# Tuning an antibody against a bacterial nucleotidyl transferase domain

The target is a bacterial polymerase nucleotidyl transferase domain-containing protein.

Target sequence: MTKEYILDFLKNNKQLLKEKYNVTKIGLFGSYARDEANEGSDIDLIIETSKKDFFLKSDLKDFLENTFDSKIDIGYLDSIREFYKRRIEKEILYV

Starting antibody Fv, numbered sequentially along each chain: VH: EVTLKESGPALVKPTQTLTLTCTFSGFSSPLSNVVAGWIRQPPGKALEWLANIKLKDKKYYNPSLKNRLTISKDTSKNQVVLTMTNMDPVDTATYYCARLLPQAFSVWGQGTMVTVSS VL: DIQMTQSPSSLSASVGDRVTITCLASEDINNFLAWYQQKPGKAPKLLIYAAKYLHSGVPSRFSGSGSGTDYTLTISSLQPEDFATYYCQQGTNYPYTFGGGTKVEIK

The predicted pose of the binder on its target:
């Protein structure tokens, strides 16, 4: 599975992500974004939402895990420690 | 390199229960993070999906097999197991296990031929 | 259940030919379509996932296209190792279903 496929899927489904999960911005980071992904790599995502909702975030994770058949890690950029935030901002690929 | 190998009986009598085991090798991730499935192919015929086991132990079965199927993971042995009850001669096929990624079967075992006859 | 109708069921072609195989879904499968190659006595190999994305190690002469209900596998220049049976598979809804296969033969 390629980062191109992941990014294309997210881009083509932006309206669904907004309407069903309150997602206003979504980006890929981590090993897929750095072209270092291997067998069993997690898909690491950063989101912004119009309203933070624990259940909608959990539902989004389940939807994407079912879509990509891979473990999904979803975070809010503002909830990440400042040191990691700077690194992630440099590599993140928003759609 | 990731490889899958099916094991189980080559011959089963009608009404018996078939148990097939898929052993994962060369996989760097825990089996709990692996999505896998079973597919069969009768001689000279098309492929038929049987079952998937997904993340968080979510299980999905082909409804045409009327609750005859059970899929499970044994993470201590790096195995995915399929049980199929009440075998019939029409169930004679090659049985494959495969890794699912994404919503396609990316790595297949070599397959095991199961013959159901008296 | 979503039925997958594959055509043709068989075809004959020469090395160097452009080959196309079609797969029709009975309802919209939202690009969750895979293509497999299978040689006699061997397990299937994934060629294409999500309608158009090449699986790792698959030669660039293989391509997938289509959307909605209509999907196509193309081999731009058939090679001797491409004589095999090809299957499509939808992964949008359970049960996952396969097409009936297309046998690609020499000549």
């Amino acid at each position: 599975m390629t980062k191109e496929y992941i990014l294309d899927f997210l881009k083509n489904n932006k309206q669904l992500l907004k309407e069903k999960y309150n997602v206003t911005k979504i980006g890929l980071f981590g090993s897929y974004a750095r072209d270092e992904a291997n067998e069993g790599s997690d898909i690491d995502l950063i989101i912004e939402t119009s309203k933070k909702d624990f259940f909608l975030k959990s539902d989004l994770k389940d939807f994407l895990e079912n879509t990509f058949d891979s473990k999904i890690d979803i975070g809010y950029l503002d909830s990440i420690r400042e040191f990691y935030k700077r690194r992630i901002e440099k590599e993140i690929l928003y759609v | 390199e990731v490889t899958l190998k099916e094991s189980g009986p080559a011959l089963v009598k009608p009404t018996q229960t078939l148990t097939l085991t898929c052993t994962f090798s060369g996989f760097s991730s825990p089996l709990s993070n692996v999505v896998a499935g079973w597919i069969r192919q009768p001689p000279g015929k098309a492929l038929e999906w049987l079952a998937n086991i997904k993340l968080k132990d979510k299980k999905y079965y082909n409804p045409s097999l009327k609750n005859r199927l059970t899929i499970s993971k044994d993470t201590s042995k790096n195995q995915v197991v399929l049980t199929m009850t009440n075998m019939d001669p029409v169930d004679t096929a090659t049985y494959y296990c495969a890794r699912l990624l994404p919503q396609a079967f990316s790595v297949w075992g070599q397959g095991t031929m199961v013959t159901v006859s008296s | 259940d979503i039925q997958m109708t594959q055509s043709p069921s068989s075809l004959s072609a020469s090395v160097g030919d452009r080959v196309t195989i079609t797969c029709l879904a009975s309802e919209d499968i939202n690009n969750f379509l895979a293509w497999y190659q299978q040689k006699p006595g061997k397990a299937p190999k994934l060629l294409i996932y999500a309608a158009k994305y090449l699986h790792s190690g698959v030669p660039s002469r293989f391509s997938g296209s289509g959307s909605g209900t209509d999907y196509t596998l193309t081999i731009s220049s058939l090679q001797p190792e491409d004589f095999a049976t090809y299957y499509c598979q939808q992964g949008t809804n359970y049960p996952y279903t396969f097409g009936g296969g297309t046998k690609v033969e020499i000549k």

All structures and effects on binding described here come from computation, not from measurement.

## The CDR loops and target D69

The first variant pairs VH S29A in CDR-H1 with VH Q103R in CDR-H3. The serine hydrogen-bonds to the backbone of target G40, while the glutamine uses its own backbone to bond with target D69.

The predicted effect is positive, and this becomes the incumbent, the best design so far and the base for further mutations. Alanine rests against target G40. Arginine keeps the backbone bond and adds one to the main chain of target N66, a plausible source of the gain, though either mutation could contribute.

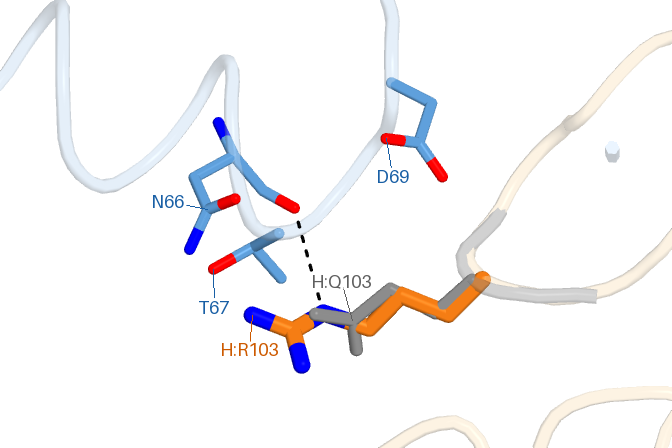
VH Q103R, with the old side chain in gray, the new one in orange and target N66, T67 and D69 in blue. In every panel, a dashed line is a polar contact in that particular model; the text goes by what most predictions agree on, which may be fewer bonds.

Next come VH V35S in CDR-H1 and VH L100I in CDR-H3, both at residues that lean on target D69. The pair ranks worse and is dropped. Isoleucine maintains its contact, but serine hardly reaches the aspartate, so the loss of valine's bulk may be the cost.

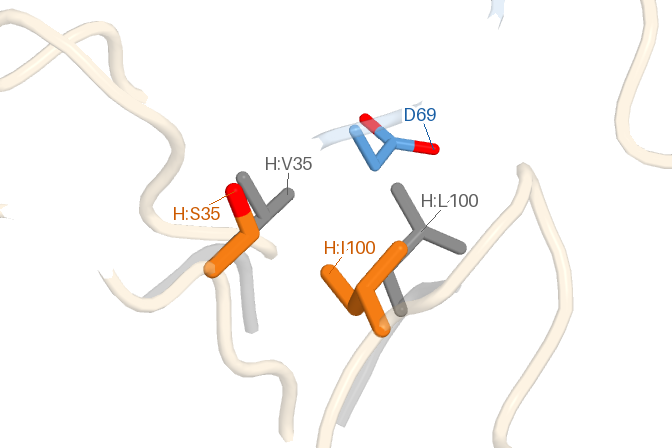
VH L100I and VH V35S beside target D69.

VL T92Y changes a CDR-L3 threonine that has no lasting contact with the target. It comes out ahead in the prediction and joins the incumbent. The tyrosine makes no stable contact either, so the interface offers no direct explanation.

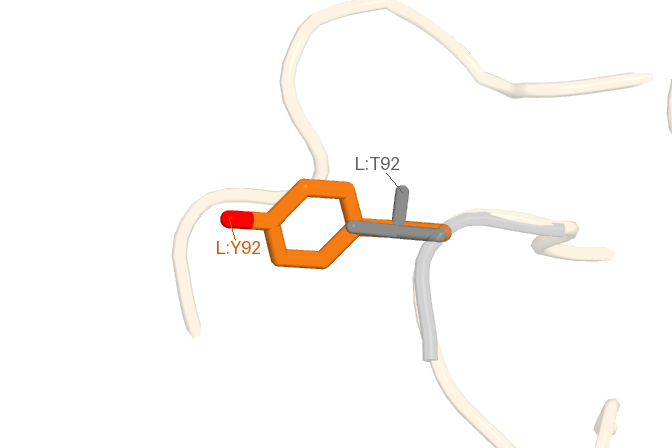
VL T92Y, with no target residue near enough to draw.

VH L100I returns, now with VH L101S. Both leucines touch target D69, and the second also meets target M1. The ranking is essentially unchanged, and the incumbent stays. Isoleucine holds its contact, serine only grazes the target, and VH F27 and VH R99 lose contacts at target G40 and E39. A large side chain at VH 101 appears dispensable here.

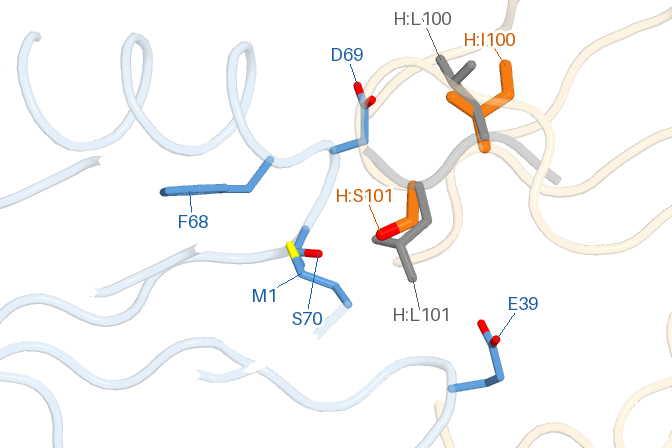
VH L101S and VH L100I with target M1, E39, F68, D69 and S70.

Another variant combines VH L101I with VL Y53F in CDR-L2. The leucine sits against target M1 and D69, while the tyrosine lies along target E4, Y5 and D8 and hydrogen-bonds to that last aspartate.

The combination is predicted to weaken binding sharply and is discarded. Isoleucine retains only target M1, and phenylalanine loses both target E4 and the hydrogen bond. VH F27 and VL Y49 each lose a contact too. Removing a hydroxyl beside a carboxylate is a likely penalty, although its share cannot be separated.

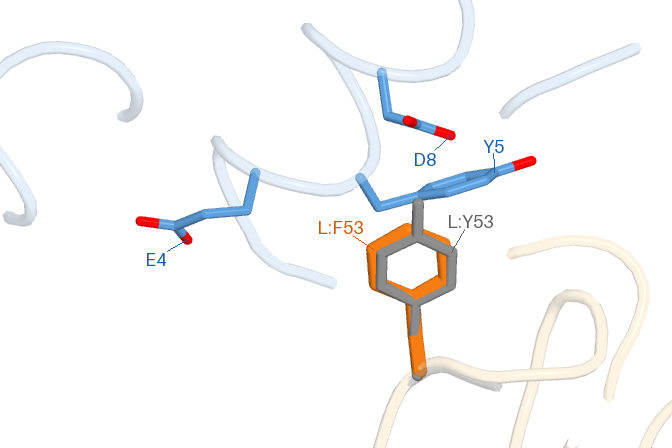
VL Y53F against target E4, Y5 and D8.

## Around target N66 and F68

VH K54G in CDR-H2 arrives with VH R103K. The existing lysine bonds to the side chain and backbone of target N66 and forms a salt bridge with target D69. The arginine contacts target N66, T67 and D69.

Together they are predicted to be harmless, but neither is kept. Glycine contributes no contact, whereas VH K103 makes both bonds to target N66 and the salt bridge. One lysine seems to stand in for the other, supplying the same charged group from a different loop.

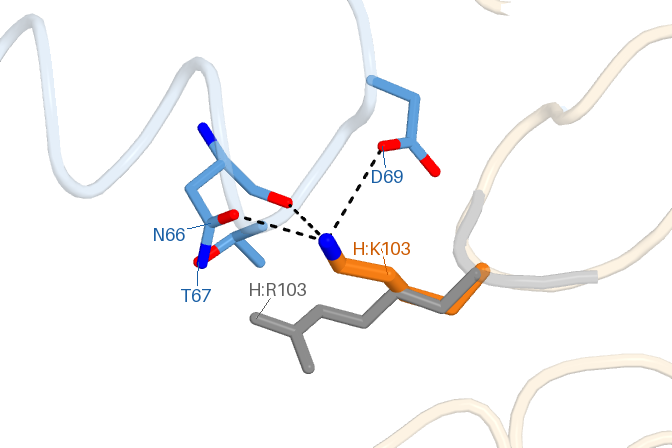
VH R103K with target N66, T67 and D69.

Within CDR-H3, VH L100I is now paired with VH P102A. The leucine touches target D69, and the proline nestles among target M1, Y5 and F68.

This variant ranks better, and both mutations carry forward. Isoleucine still meets target D69, while alanine trades the proline's packing for a backbone-to-backbone hydrogen bond with target F68. Proline has no amide hydrogen to donate, so the new bond may outweigh the packing lost here and at VH R99 and VH L101.

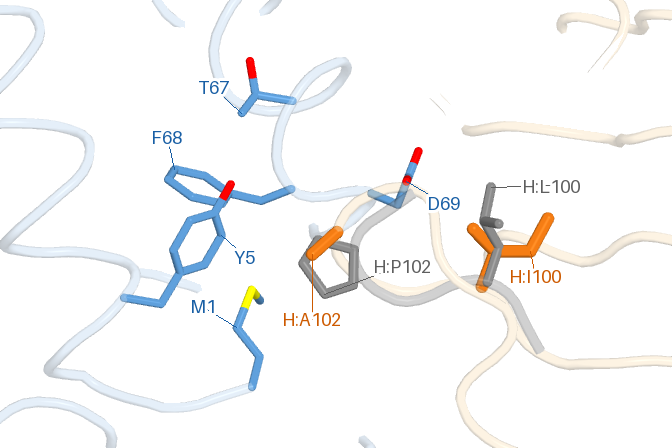
VH P102A and VH L100I with target M1, Y5, T67, F68 and D69.

VH K54T and VL Y49T alter two separate patches. The lysine holds target N66 and D69, and the framework tyrosine covers target M1 and Y5 while hydrogen-bonding to target T2. The predicted effect is strongly negative. Neither threonine keeps a steady hold on the target, probably because both are too short to span the gap.

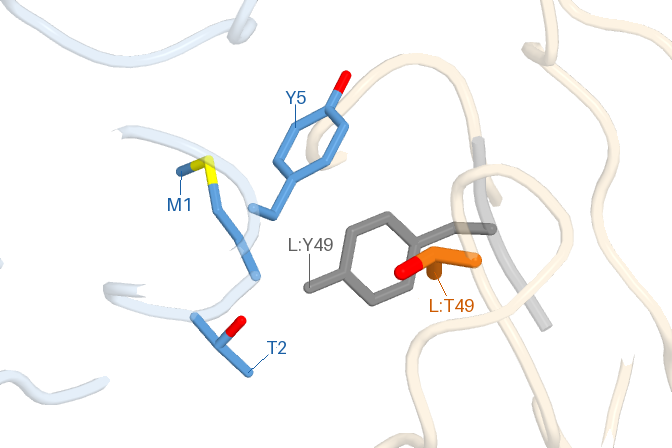
VL Y49T near target M1, T2 and Y5.

VH K54G is then tried alone, removing the same lysine from target N66 and D69. It comes out far behind in the prediction. Glycine replaces none of the bonds, and this time VH 103 is arginine. The contrast with the earlier pairing suggests that this patch needs a lysine from one loop or the other, though CDR-H3 has also changed in between.

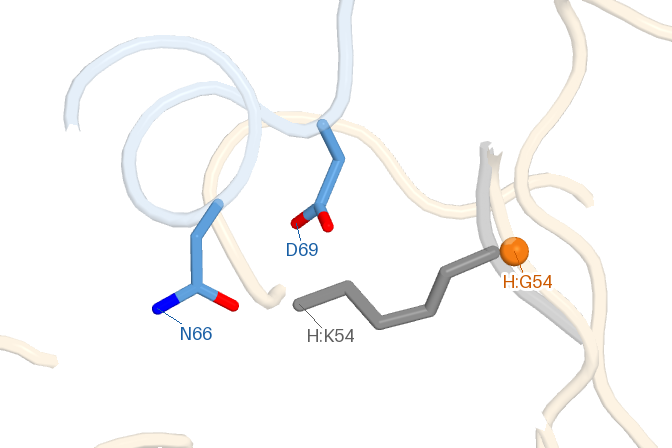
VH K54G beside target N66 and D69.

## Target aspartates and the neighboring backbone

VH I100H and VL Y53K replace the isoleucine against target D69 and the tyrosine along target E4, Y5 and D8. The variant ranks much worse. Histidine hydrogen-bonds to target D69 and lysine forms a salt bridge with target D8, but the tyrosine's packing disappears. The antibody also shifts, gaining CDR-H2 contacts while losing some at target E39 and G40. The new polar pairs apparently cannot make up for the original fit.

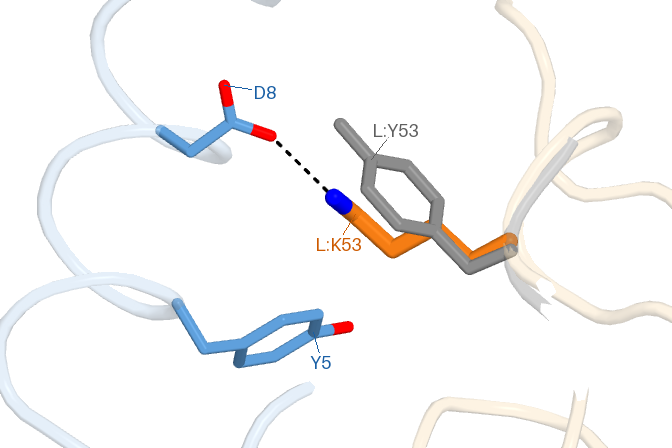
VL Y53K with target Y5 and D8, the old binder overlaid on the new pose.

VH N33D changes a CDR-H1 asparagine that just brushes target K71. The prediction is about level, so the incumbent stands. The aspartate lands near the like-charged target D42, but any repulsion seems to matter little at this loose contact.

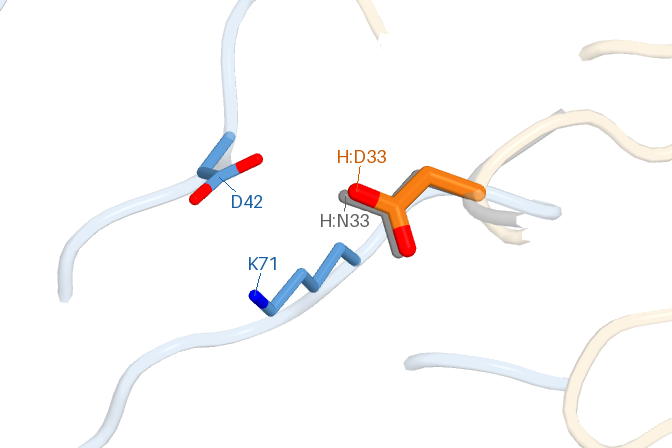
VH N33D with target D42 and K71.

VH N33D is next combined with VH A102P, changing both the asparagine near target K71 and the alanine bonded to the backbone of target F68. This is predicted to be harmful. The aspartate again sits near target D42, and proline regains its packing but forfeits the bond. Since the aspartate alone is neutral, proline is the likelier cause.

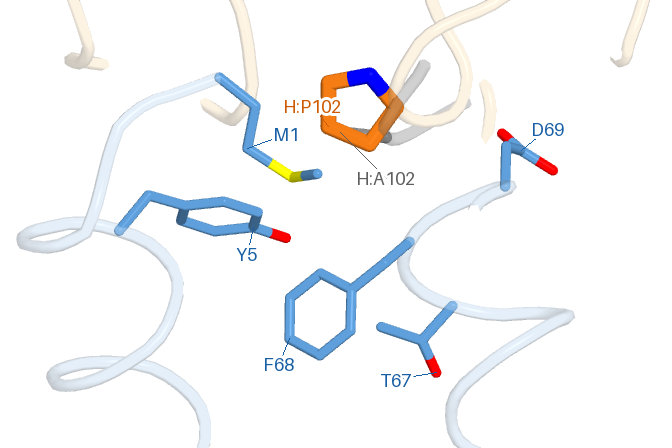
VH A102P among target M1, Y5, T67, F68 and D69.

## The light chain face and CDR-H3

VL F32I and VL Y49R replace two aromatics: the CDR-L1 phenylalanine on target T67 and the tyrosine over target M1, T2 and Y5. The pair comes out behind in the prediction. Isoleucine loses touch with the target, and arginine keeps only target M1. Both rings probably provide a fit that these replacements cannot copy.

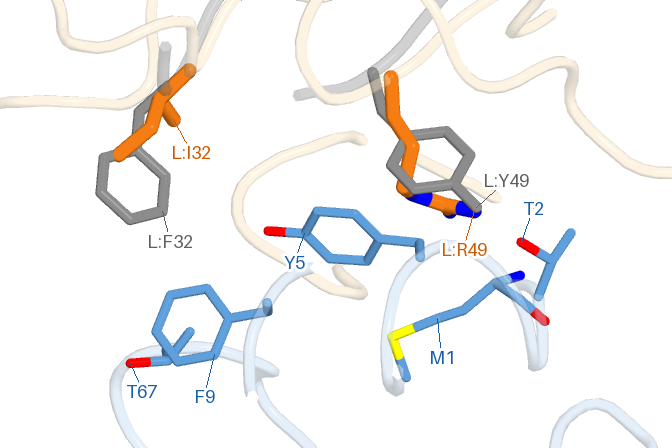
VL Y49R and VL F32I with target M1, T2, Y5, F9 and T67.

VH I100L and VL F32Y change residues resting on target D69 and T67, respectively. The predicted effect is negative. Leucine preserves its contact, while tyrosine only skims target Y5, F9 and T67. The added hydroxyl may unseat the ring, or isoleucine may simply suit VH 100 better.

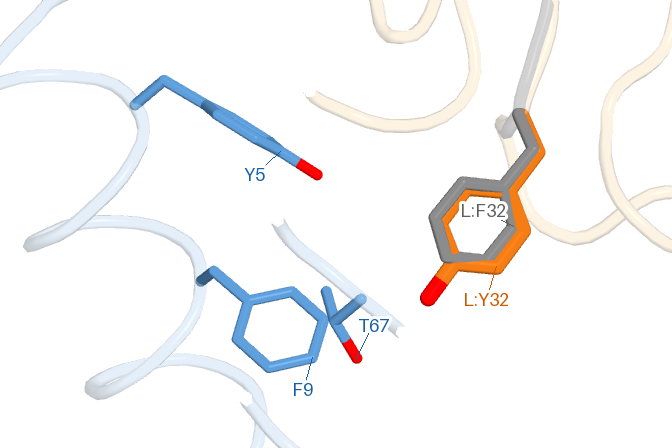
VL F32Y near target Y5, F9 and T67.

VH L101R comes with VL Y49M. In this incumbent the leucine makes only glancing contacts, whereas the tyrosine engages target M1, T2 and Y5. The variant is predicted to weaken binding. Arginine touches target M1, hydrogen-bonds to target Y32 and S70, and forms a salt bridge with target E39. Methionine keeps the tyrosine's packing but loses its bonds to target T2. That loss, or the cost of stripping water from arginine, may outweigh the gains.

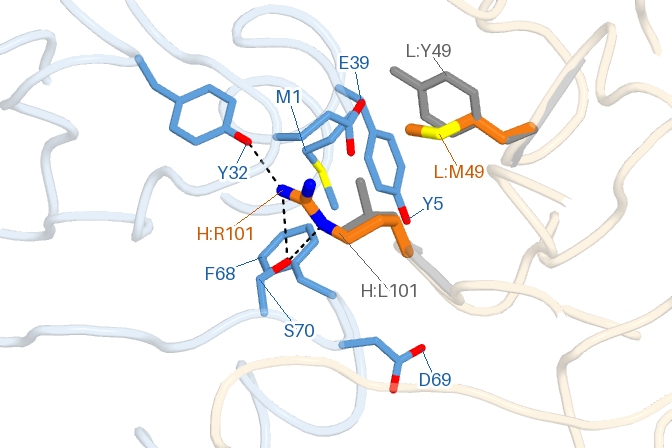
VH L101R and VL Y49M with target residues including M1, Y5, Y32, E39 and S70.

VH R99Y and VL F32P replace a CDR-H3 arginine, which grips target E39 through a salt bridge and a backbone bond, and the ring on target T67. The result ranks worse. Tyrosine lies against target E39 and bonds to the backbone of target G40, while proline makes no lasting contact. Either the missing charge pair or the missing ring could account for it.

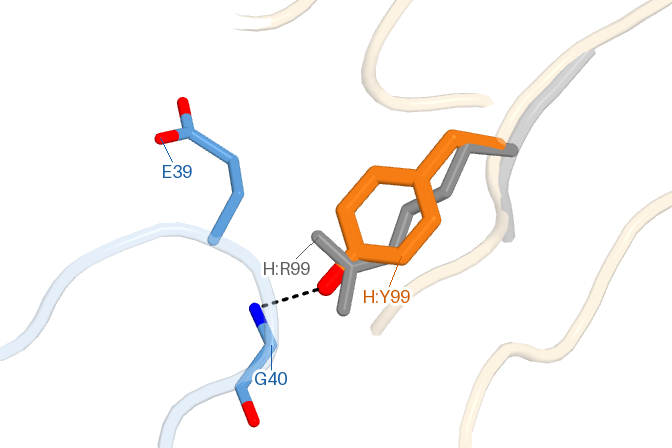
VH R99Y beside target E39 and G40.

## Packing around target Y5 and D69

VH I100W and VL A50F put aromatics where isoleucine meets target D69 and a CDR-L2 alanine meets target Y5. The combination is predicted to be harmful. Tryptophan adds a hydrogen bond to target D69 and phenylalanine reaches target F9, but VH K54 loses its salt bridge and VL Y49 loses contacts with target M1 and T2. The extra bulk seems to disturb useful neighbors.

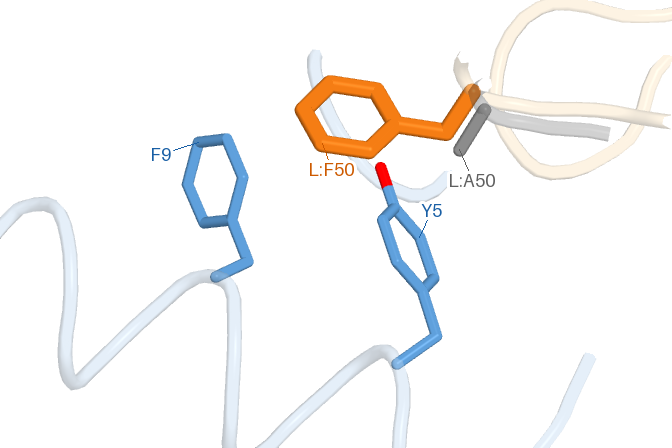
VL A50F against target Y5 and F9.

VH V35S and VH A102P change the valine on target D69 and the alanine bonded to target F68. This variant ranks far worse. Serine scarcely reaches the aspartate, and proline again exchanges the backbone bond for packing. The drop is larger than when proline accompanies VH N33D, which suggests that the valine matters too.

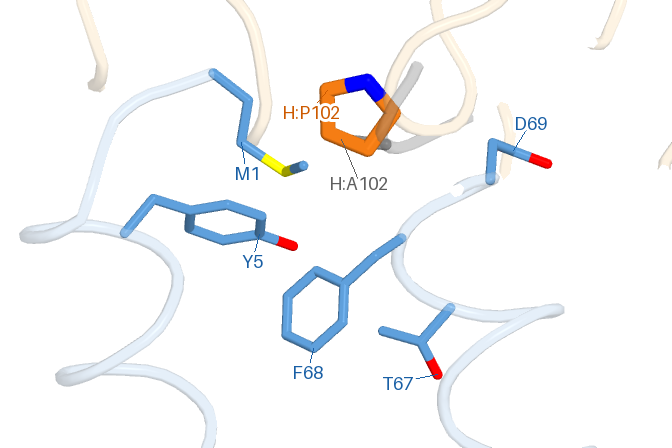
VH A102P with target M1, Y5, T67, F68 and D69.

## The whole interface

The best design overall carries VH S29A, VH L100I, VH P102A, VH Q103R and VL T92Y. It ranks far better than the start, and its interface is predicted with confidence.

Final sequence: VH: EVTLKESGPALVKPTQTLTLTCTFSGFSAPLSNVVAGWIRQPPGKALEWLANIKLKDKKYYNPSLKNRLTISKDTSKNQVVLTMTNMDPVDTATYYCARILARAFSVWGQGTMVTVSS VL: DIQMTQSPSSLSASVGDRVTITCLASEDINNFLAWYQQKPGKAPKLLIYAAKYLHSGVPSRFSGSGSGTDYTLTISSLQPEDFATYYCQQGYNYPYTFGGGTKVEIK

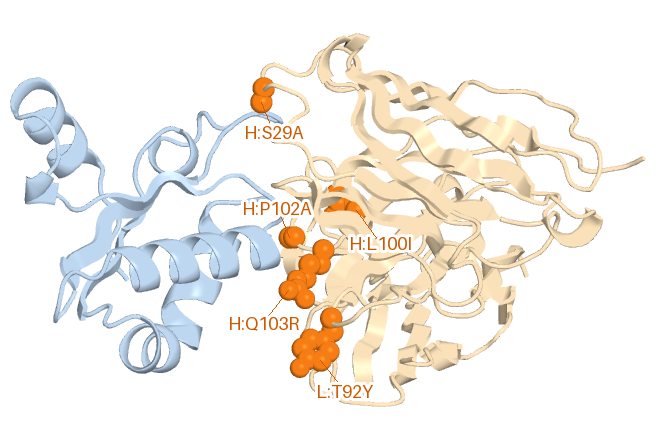
The final complex, with the target pale blue, the binder pale orange and side chains that differ from the start as orange spheres.

The predictions favor a binder that grips target N66 through D69 with well-placed polar groups. That means a lysine at VH 54, unless one at VH 103 takes over, and a free backbone amide at VH 102, as alanine provides. The best design supports these with arginine at VH 103, compact hydrophobic residues at VH 35 and VH 100, and VH R99 opposite target E39.

On the light chain, they favor tyrosines at VL 49 and VL 53, whose rings cover the target's N-terminal region while bonding to target T2 and D8. Phenylalanine suits VL 32, alanine fits at VL 50, and tyrosine at VL 92 is predicted to help without a steady contact.

The modelled results argue against proline at VH 102, serine at VH 35, bulky rings at VH 100 and VL 50 together, and giving up either interface tyrosine, even when new contacts appear in exchange.